Client: What surface of the target does this nanobody cover?

Consultant: The target is an antirestriction protein from Enterobacterales, and the modelled site spans a helical face, a short strand and neighbouring loops. All structures and binding effects here come from computed models of the complex, not from measurement.

Client: The target sequence is FRDSIPQWVALEPRVFGWMDRLCEDYCGGIWNLYTLNNGGAFMAPEPDDDDDETWVLFNAMNGNRAEMSPEAAGIAACLMTYSHHACRTECYAMTVHYYRLRDYALQHPECSAIMRIID

The starting nanobody is QLQLVESGGGLVQPGGSLRLSCEASGFTSSIRASGWYRQAPGKQRELVAFIYSDGSTDYADSVKGRFTISRDNAKNTVYLQMNSLRPEDTAIYYCATLAWPDDSLTHAEETWGKGTPVTVSS

Backbone model:
Amino acid sequence: FRDSIPQWVALEPRVFGWMDRLCEDYCGGIWNLYTLNNGGAFMAPEPDDDDDETWVLFNAMNGNRAEMSPEAAGIAACLMTYSHHACRTECYAMTVHYYRLRDYALQHPECSAIMRIID
Amino acid sequence: QLQLVESGGGLVQPGGSLRLSCEASGFTSSIRASGWYRQAPGKQRELVAFIYSDGSTDYADSVKGRFTISRDNAKNTVYLQMNSLRPEDTAIYYCATLAWPDDSLTHAEETWGKGTPVTVSS
């Protein structure tokens, strides 16, 4: 059904729905796609010209709040999307993408913030 | 650049129906998904319905069986047929598109319309 990993990520509208849920101030915009050396992929909002832009995320399901860059926020939204889709559909491809992105997130400079939101 | 224009909102009695339209203009060949979000005063925005380029659909649980999303590719328009409306459906309804502007897959763009208000009350 899905032809490639980057196309699949871009066609998964639940990523945008998760960002809408997690970040009250988010109101759309341009997202960039990233591929990982381990074969994973994610997408994240394009940052403003200011390099220290910070977004506030809140996950009502676990009660956790964290501040992070737009890139980290995109990683968190994708992890939520991949894990919920994989659990709902038992889809092997989504499970693979979840673990590839999670491995990347564990080494990310903002790992603590990301893990706090997706816990 | 995409521009989205919503129409069809208004005031309706409980149990009534409305049909929302969202017409896309600009570089519409890149659209891969379109749909609707809504936001009631003091509440977070929620997904209502989305339709994808392969024809598949996704609905919020609260609207399944009552709302139907469809599209007319010749008119670049997405429709939301809302039946059996309830007071809790009162919100501003926003059209949204996900576009893939080139084949190199370097970025995606989510574009929102300005919104069309829907009020369900006697």
């Amino acid at each position: 059904f899905r032809d490639s990993i980057p196309q699949w990520v871009a066609l998964e509208p639940r990523v945008f729905g998760w960002m809408d849920r997690l970040c009250e101030d988010y109101c759309g915009g341009i997202w960039n796609l990233y591929t990982l050396n381990n074969g994973g992929a994610f997408m994240a909002p394009e940052p403003d010209d200011d390099d220290d832009e910070t977004w506030v995320l809140f996950n009502a399901m676990n009660g956790n709040r964290a501040e992070m860059s737009p890139e980290a926020a995109g990683i968190a939204a994708c992890l939520m999307t991949y894990s919920h889709h994989a659990c709902r559909t038992e889809c092997y491809a989504m499970t693979v993408h979840y673990y590839r992105l999670r491995d990347y997130a564990l080494q990310h400079p903002e790992c603590s913030a990301i893990m706090r939101i997706i816990d | 650049q995409l521009q989205l224009v919503e129409s069809g909102g208004g005031l309706v009695q409980p149990g009534g129906s409305l049909r929302l339209s969202c017409e896309a203009s600009g570089f519409t060949s890149s659209i891969r998904a379109s749909g609707w979000y809504r936001q009631a005063p003091g509440k977070q925005r929620e997904l209502v319905a989305f339709i994808y380029s392969d024809g598949s659909t996704d609905y919020a649980d609260s609207v399944k069986g009552r709302f139907t999303i469809s599209r007319d590719n010749a008119k670049n328009t997405v429709y939301l047929q809302m039946n059996s409306l309830r007071p809790e459906d009162t919100a501003i309804y926003y059209c949204a598109t996900l576009a893939w502007p080139d084949d190199s897959l370097t970025h995606a763009e989510e574009t929102w319309g300005k919104g069309t208000p829907v009020t369900v009350s006697s």

Numbering runs sequentially along each chain, without an antibody scheme. What happens with the binder substitutions F to M at position 50 and D to L at position 58, both in CDR2?

Consultant: The start has no reliable docking, so its contacts are unknown. This variant is predicted to bind worse, and its placement is too uncertain to say why.

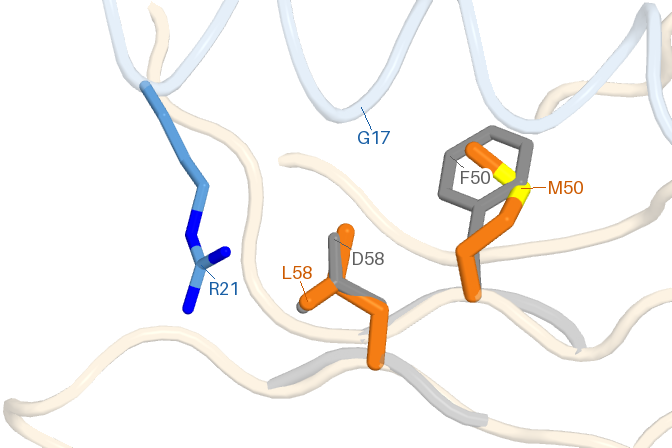
Binder F to M at position 50 and D to L at position 58, with old side chains gray, new ones orange, and target G17 and R21 blue. Here and below, any dashes link polar atoms that lie close in one sampled model; the text counts only contacts that most of the models share.

Client: And R to Y at position 32, in CDR1?

Consultant: That is expected to reduce affinity relative to the start. No dependable contacts explain it.

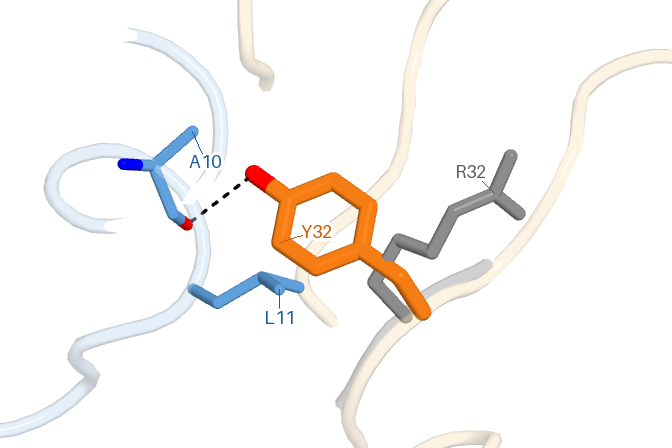
R to Y at position 32, with target A10 and L11.

Client: What about F to M at position 50 alone?

Consultant: It is predicted to impair binding even with D58 intact, again without a trustworthy pose.

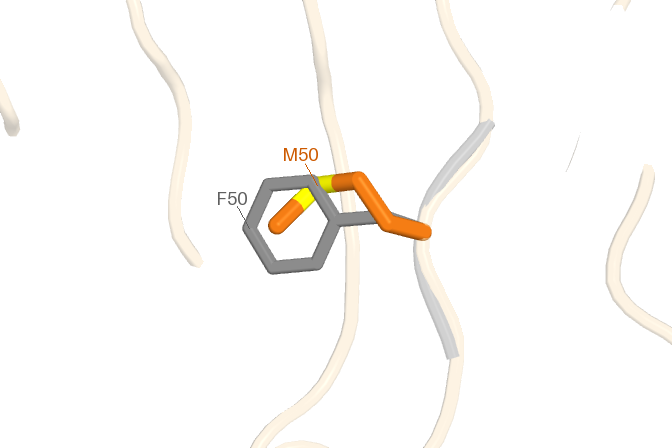
F to M at position 50, with no target residue close enough to draw.

Client: Y to S at position 52 with D to M at position 54, in CDR2?

Consultant: The pair is predicted to be damaging, for reasons the uncertain docking leaves open. The start remains the best design so far.

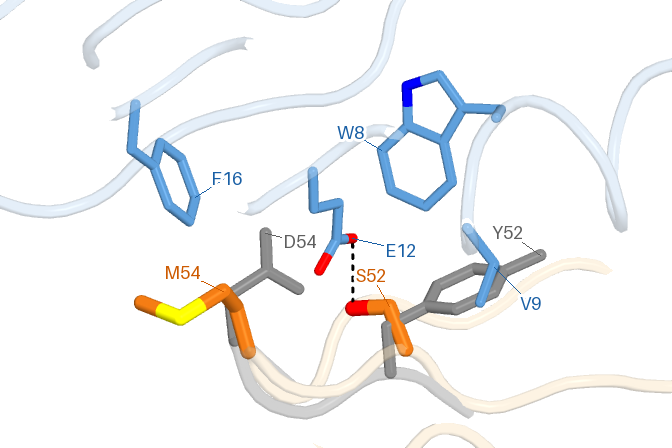
Y to S at position 52 and D to M at position 54, with target W8, V9, E12 and F16.

Client: How about E to F at position 110, in CDR3?

Consultant: This is predicted to improve binding and becomes the best design so far. A credible pose appears, with binder F110 against F16 on the target helix and its backbone hydrogen-bonded to that of target G29 in the strand. An aromatic ring probably suits this nonpolar neighbour better than a carboxylate, which is costly to remove from water.

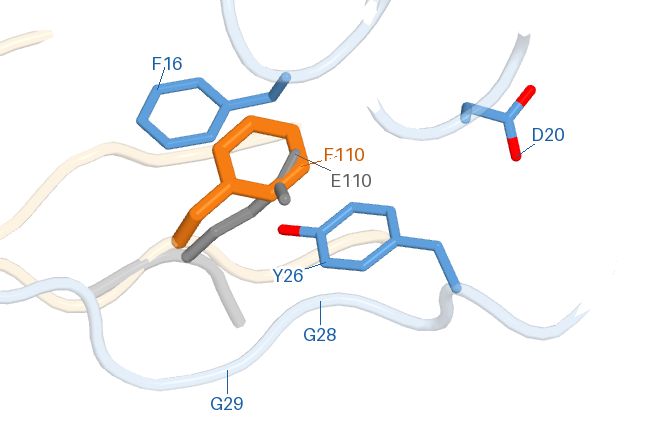
E to F at position 110, with target F16, Y26 and G29.

Client: Then F to T at position 110, replacing the ring that meets target F16?

Consultant: The variant is predicted to bind far more weakly, and its docking becomes unreliable. Small, polar threonine probably cannot cover the same surface.

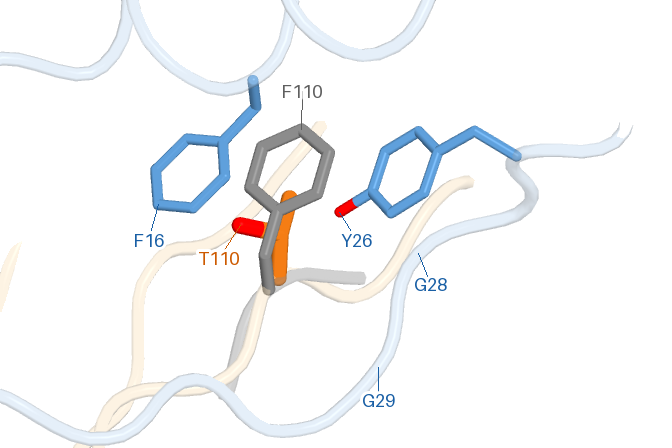
F to T at position 110, with target F16, Y26 and G29.

Client: And F to L at position 110, at that same contact?

Consultant: Leucine is expected to reduce affinity sharply, leaving no settled pose. Hydrophobicity alone seems insufficient, so the ring's size or flatness may matter.

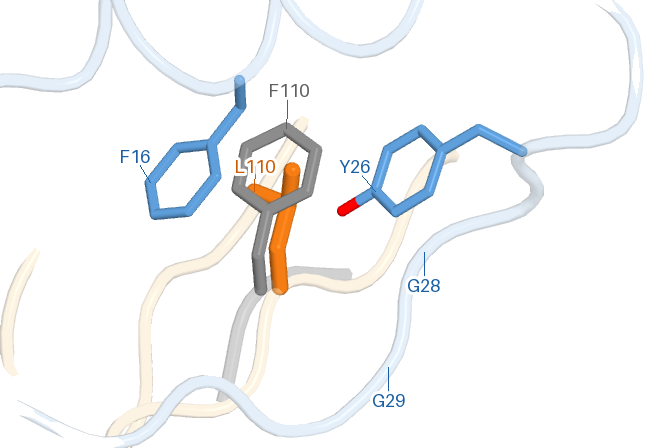
F to L at position 110, with target F16, Y26 and G29.

Client: What if Y to L at position 52 accompanies F to L at position 110?

Consultant: Binder Y52 rests on target L11 and P13 and hydrogen-bonds to the L11 backbone. Replacing both rings is predicted to be very damaging, with no convincing pose. Leucine at 110 does that alone, so the cost at 52 is unclear.

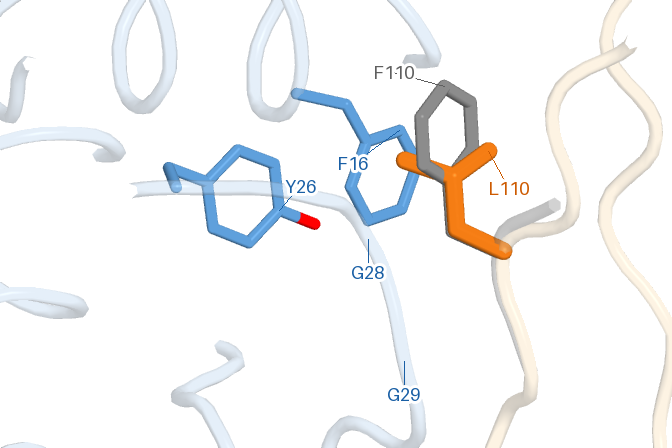
F to L at position 110 in this double variant, with target F16 and G29.

Client: H to Y at position 107 with F to E at position 110?

Consultant: Binder H107, in CDR3, lies against target I30, and F110 against F16. The variant is predicted to bind far worse. It has no reliable placement, like the start, whose glutamate it restores; the tyrosine's share cannot be separated.

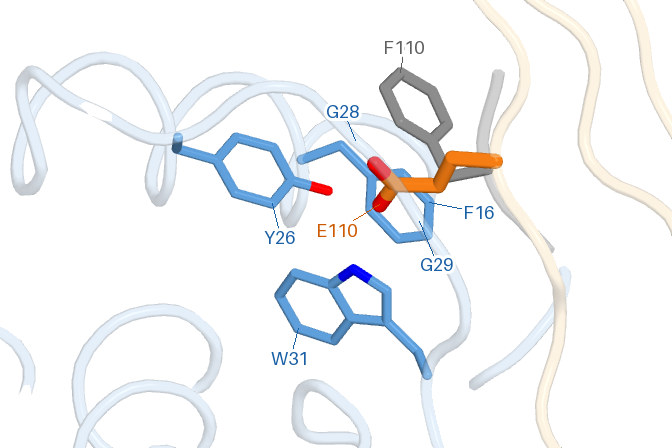
F to E at position 110, with target F16, G29 and W31.

Client: And D to G at position 103 with H to Y at position 107?

Consultant: Binder D103 makes no lasting target contact, while H107 touches target I30. Together the substitutions are predicted to impair binding severely, and the pose becomes uncertain despite F110. Glycine might loosen CDR3, or tyrosine might fit poorly beside the strand.

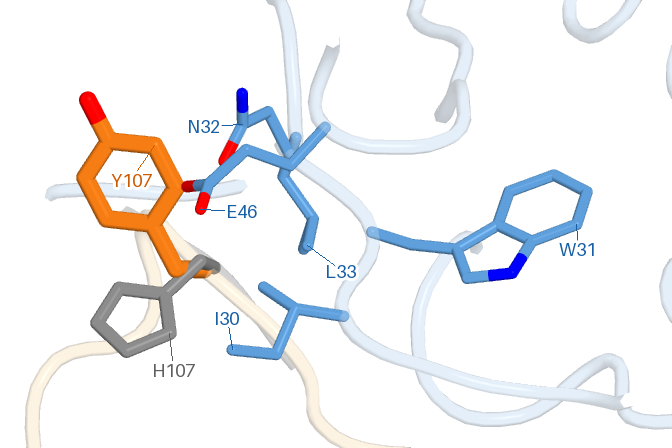
H to Y at position 107, with target I30, N32 and E46.

Client: Y to E at position 52 with Y to P at position 59?

Consultant: Binder Y52 sits on target L11 and P13, whereas Y59 only grazes target R14. This variant is predicted to bind much more weakly, with no dependable docking. Charge beside nonpolar residues could be responsible, as could proline distorting the binder's backbone.

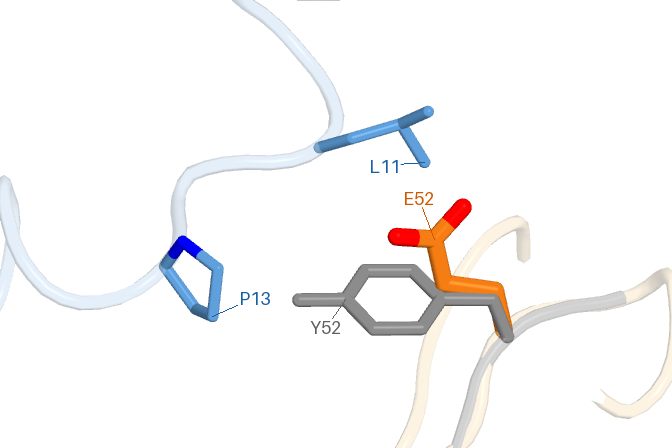
Y to E at position 52, with target L11 and P13.

Client: E to K at position 109 with F to L at position 110?

Consultant: Binder E109 leans on target I30, next to F110 on target F16. The combination is expected to reduce affinity greatly and gives no firm pose. Leucine could account for that, so lysine's effect is unresolved. The best design so far still differs from the start only by F110.

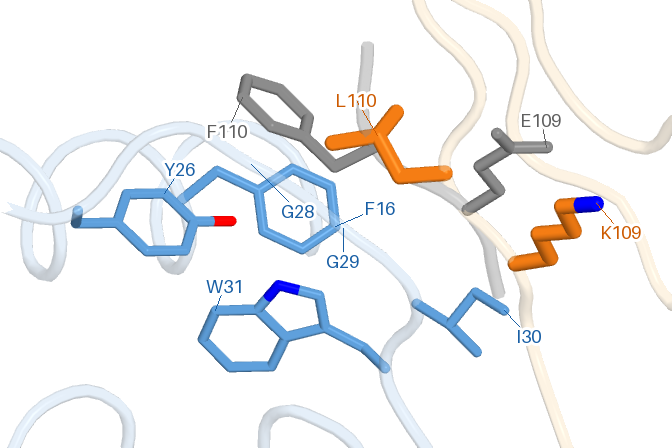
E to K at position 109 and F to L at position 110, with target F16 and I30.

Client: W to M at position 100 with H to R at position 107?

Consultant: In CDR3, W100 touches target A10 and H107 touches target I30. The pair is predicted to be advantageous, and both are carried forward. M100 keeps the A10 contact, while R107 forms a salt bridge with target E46. Binder R32 and L98 also gain contact with target L11, and binder Y52 with target R2. Arginine's reach and positive charge plausibly help, though neither substitution is tested alone.

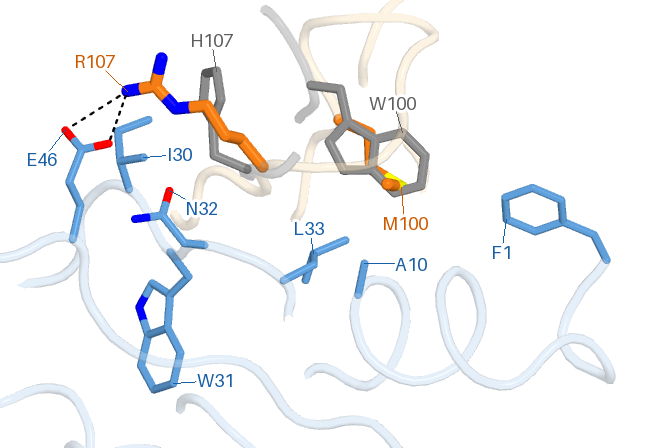
W to M at position 100 and H to R at position 107, with target A10, I30 and E46.

Client: R to Y at position 32 with P to I at position 101?

Consultant: Binder R32 now meets target L11, and P101 in CDR3 has no consistent partner. The variant is predicted to bind more tightly, making it the best design so far. Y32 stays against L11, and I101 reaches target I30, probably adding useful nonpolar contact. Since Y32 alone is predicted to be damaging in the start, either isoleucine supplies the gain or tyrosine's value depends on the surrounding interface.

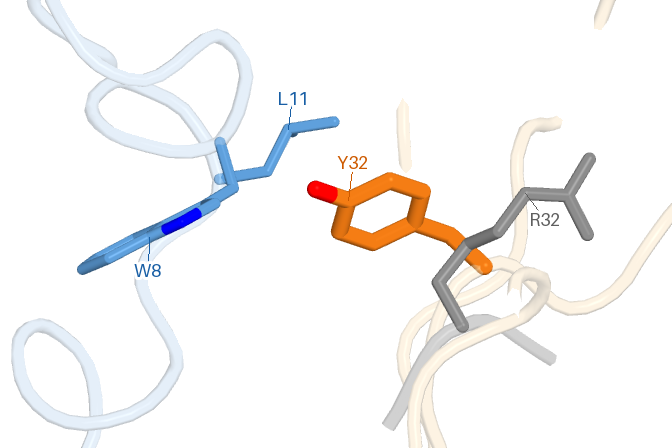
R to Y at position 32, with target W8 and L11.

Client: What about F to K at position 110?

Consultant: Binder F110 still contacts target F16 and G29. Lysine is predicted to be highly damaging, and the docking loses definition. A flexible, charged chain is probably a poor match for F16.

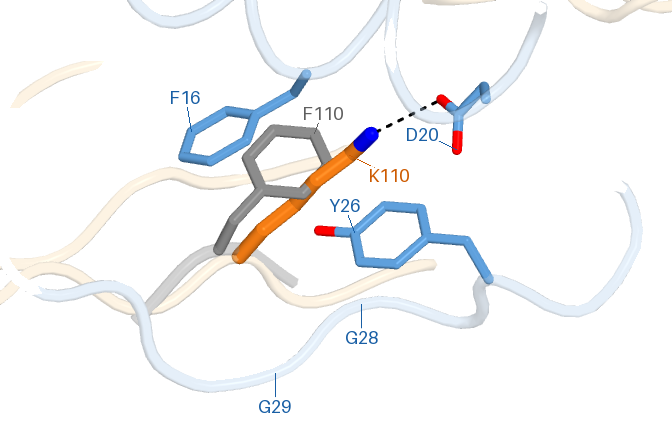
F to K at position 110, with target F16, D20 and G29.

Client: Y to S at position 52 with F to Y at position 110?

Consultant: Here binder Y52 rests on target P13, and F110 on target F16. The variant is predicted to bind far worse. S52 has no stable contact, while Y110 keeps F16 and the G29 backbone bond and adds target Y26. Binder D58 also no longer sits near the like-charged target E12. Lost packing at 52 is a plausible cause, but a penalty from the new hydroxyl at 110 cannot be excluded.

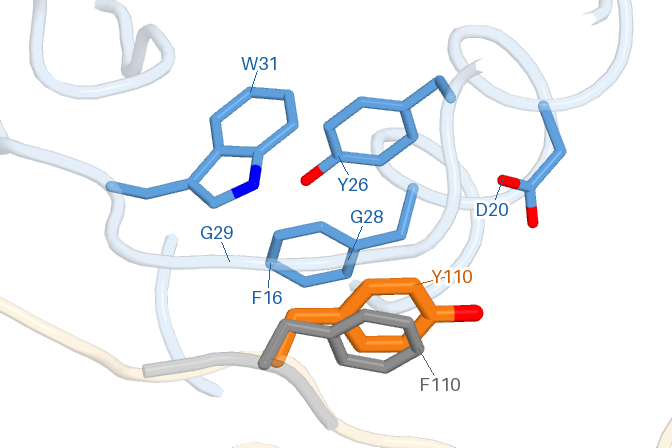
F to Y at position 110, with target F16, Y26 and G29.

Client: Which design is best overall?

Consultant: The one carrying Y32, M100, I101, R107 and F110: QLQLVESGGGLVQPGGSLRLSCEASGFTSSIYASGWYRQAPGKQRELVAFIYSDGSTDYADSVKGRFTISRDNAKNTVYLQMNSLRPEDTAIYYCATLAMIDDSLTRAEFTWGKGTPVTVSS

It is predicted to bind far better than the start, with moderate confidence in the modelled interface.

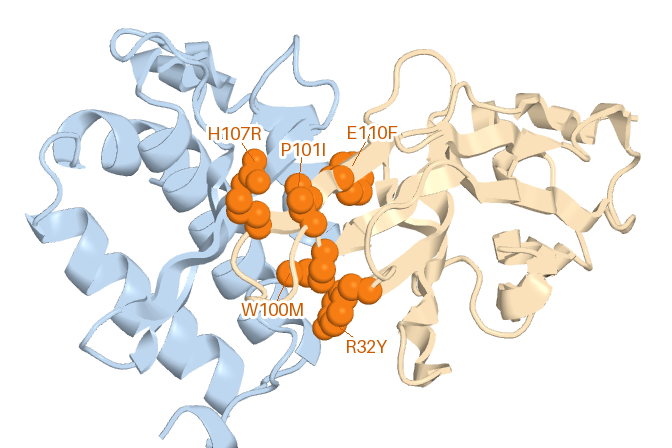
The final complex, with the target pale blue, the binder pale orange and side chains that differ from the start as orange spheres.

Client: So what does this target want from a binder?

Consultant: The predictions most clearly favor phenylalanine at binder position 110, against target F16. It belongs to a CDR3 stretch that pairs with the target strand, with backbone hydrogen bonds from binder T106, A108 and F110 to target L33, W31 and G29 respectively. On evidence from paired substitutions, they also favor arginine at 107 facing target E46, and nonpolar surface from Y32 and M100 on target L11 and from I101 on target I30.

Around that core, the model places binder aromatics F50 and Y52 on target P13, with salt bridges from binder D58 to target R14 and from framework R45 to target D20. Framework Y37, Q44, L47 and W112 also meet the helix, though no variant probes them.

The predictions argue against small, aliphatic or charged residues at 110. More tentatively, because these substitutions never appear alone, they favor avoiding tyrosine at 107 and keeping the aromatic ring at 52.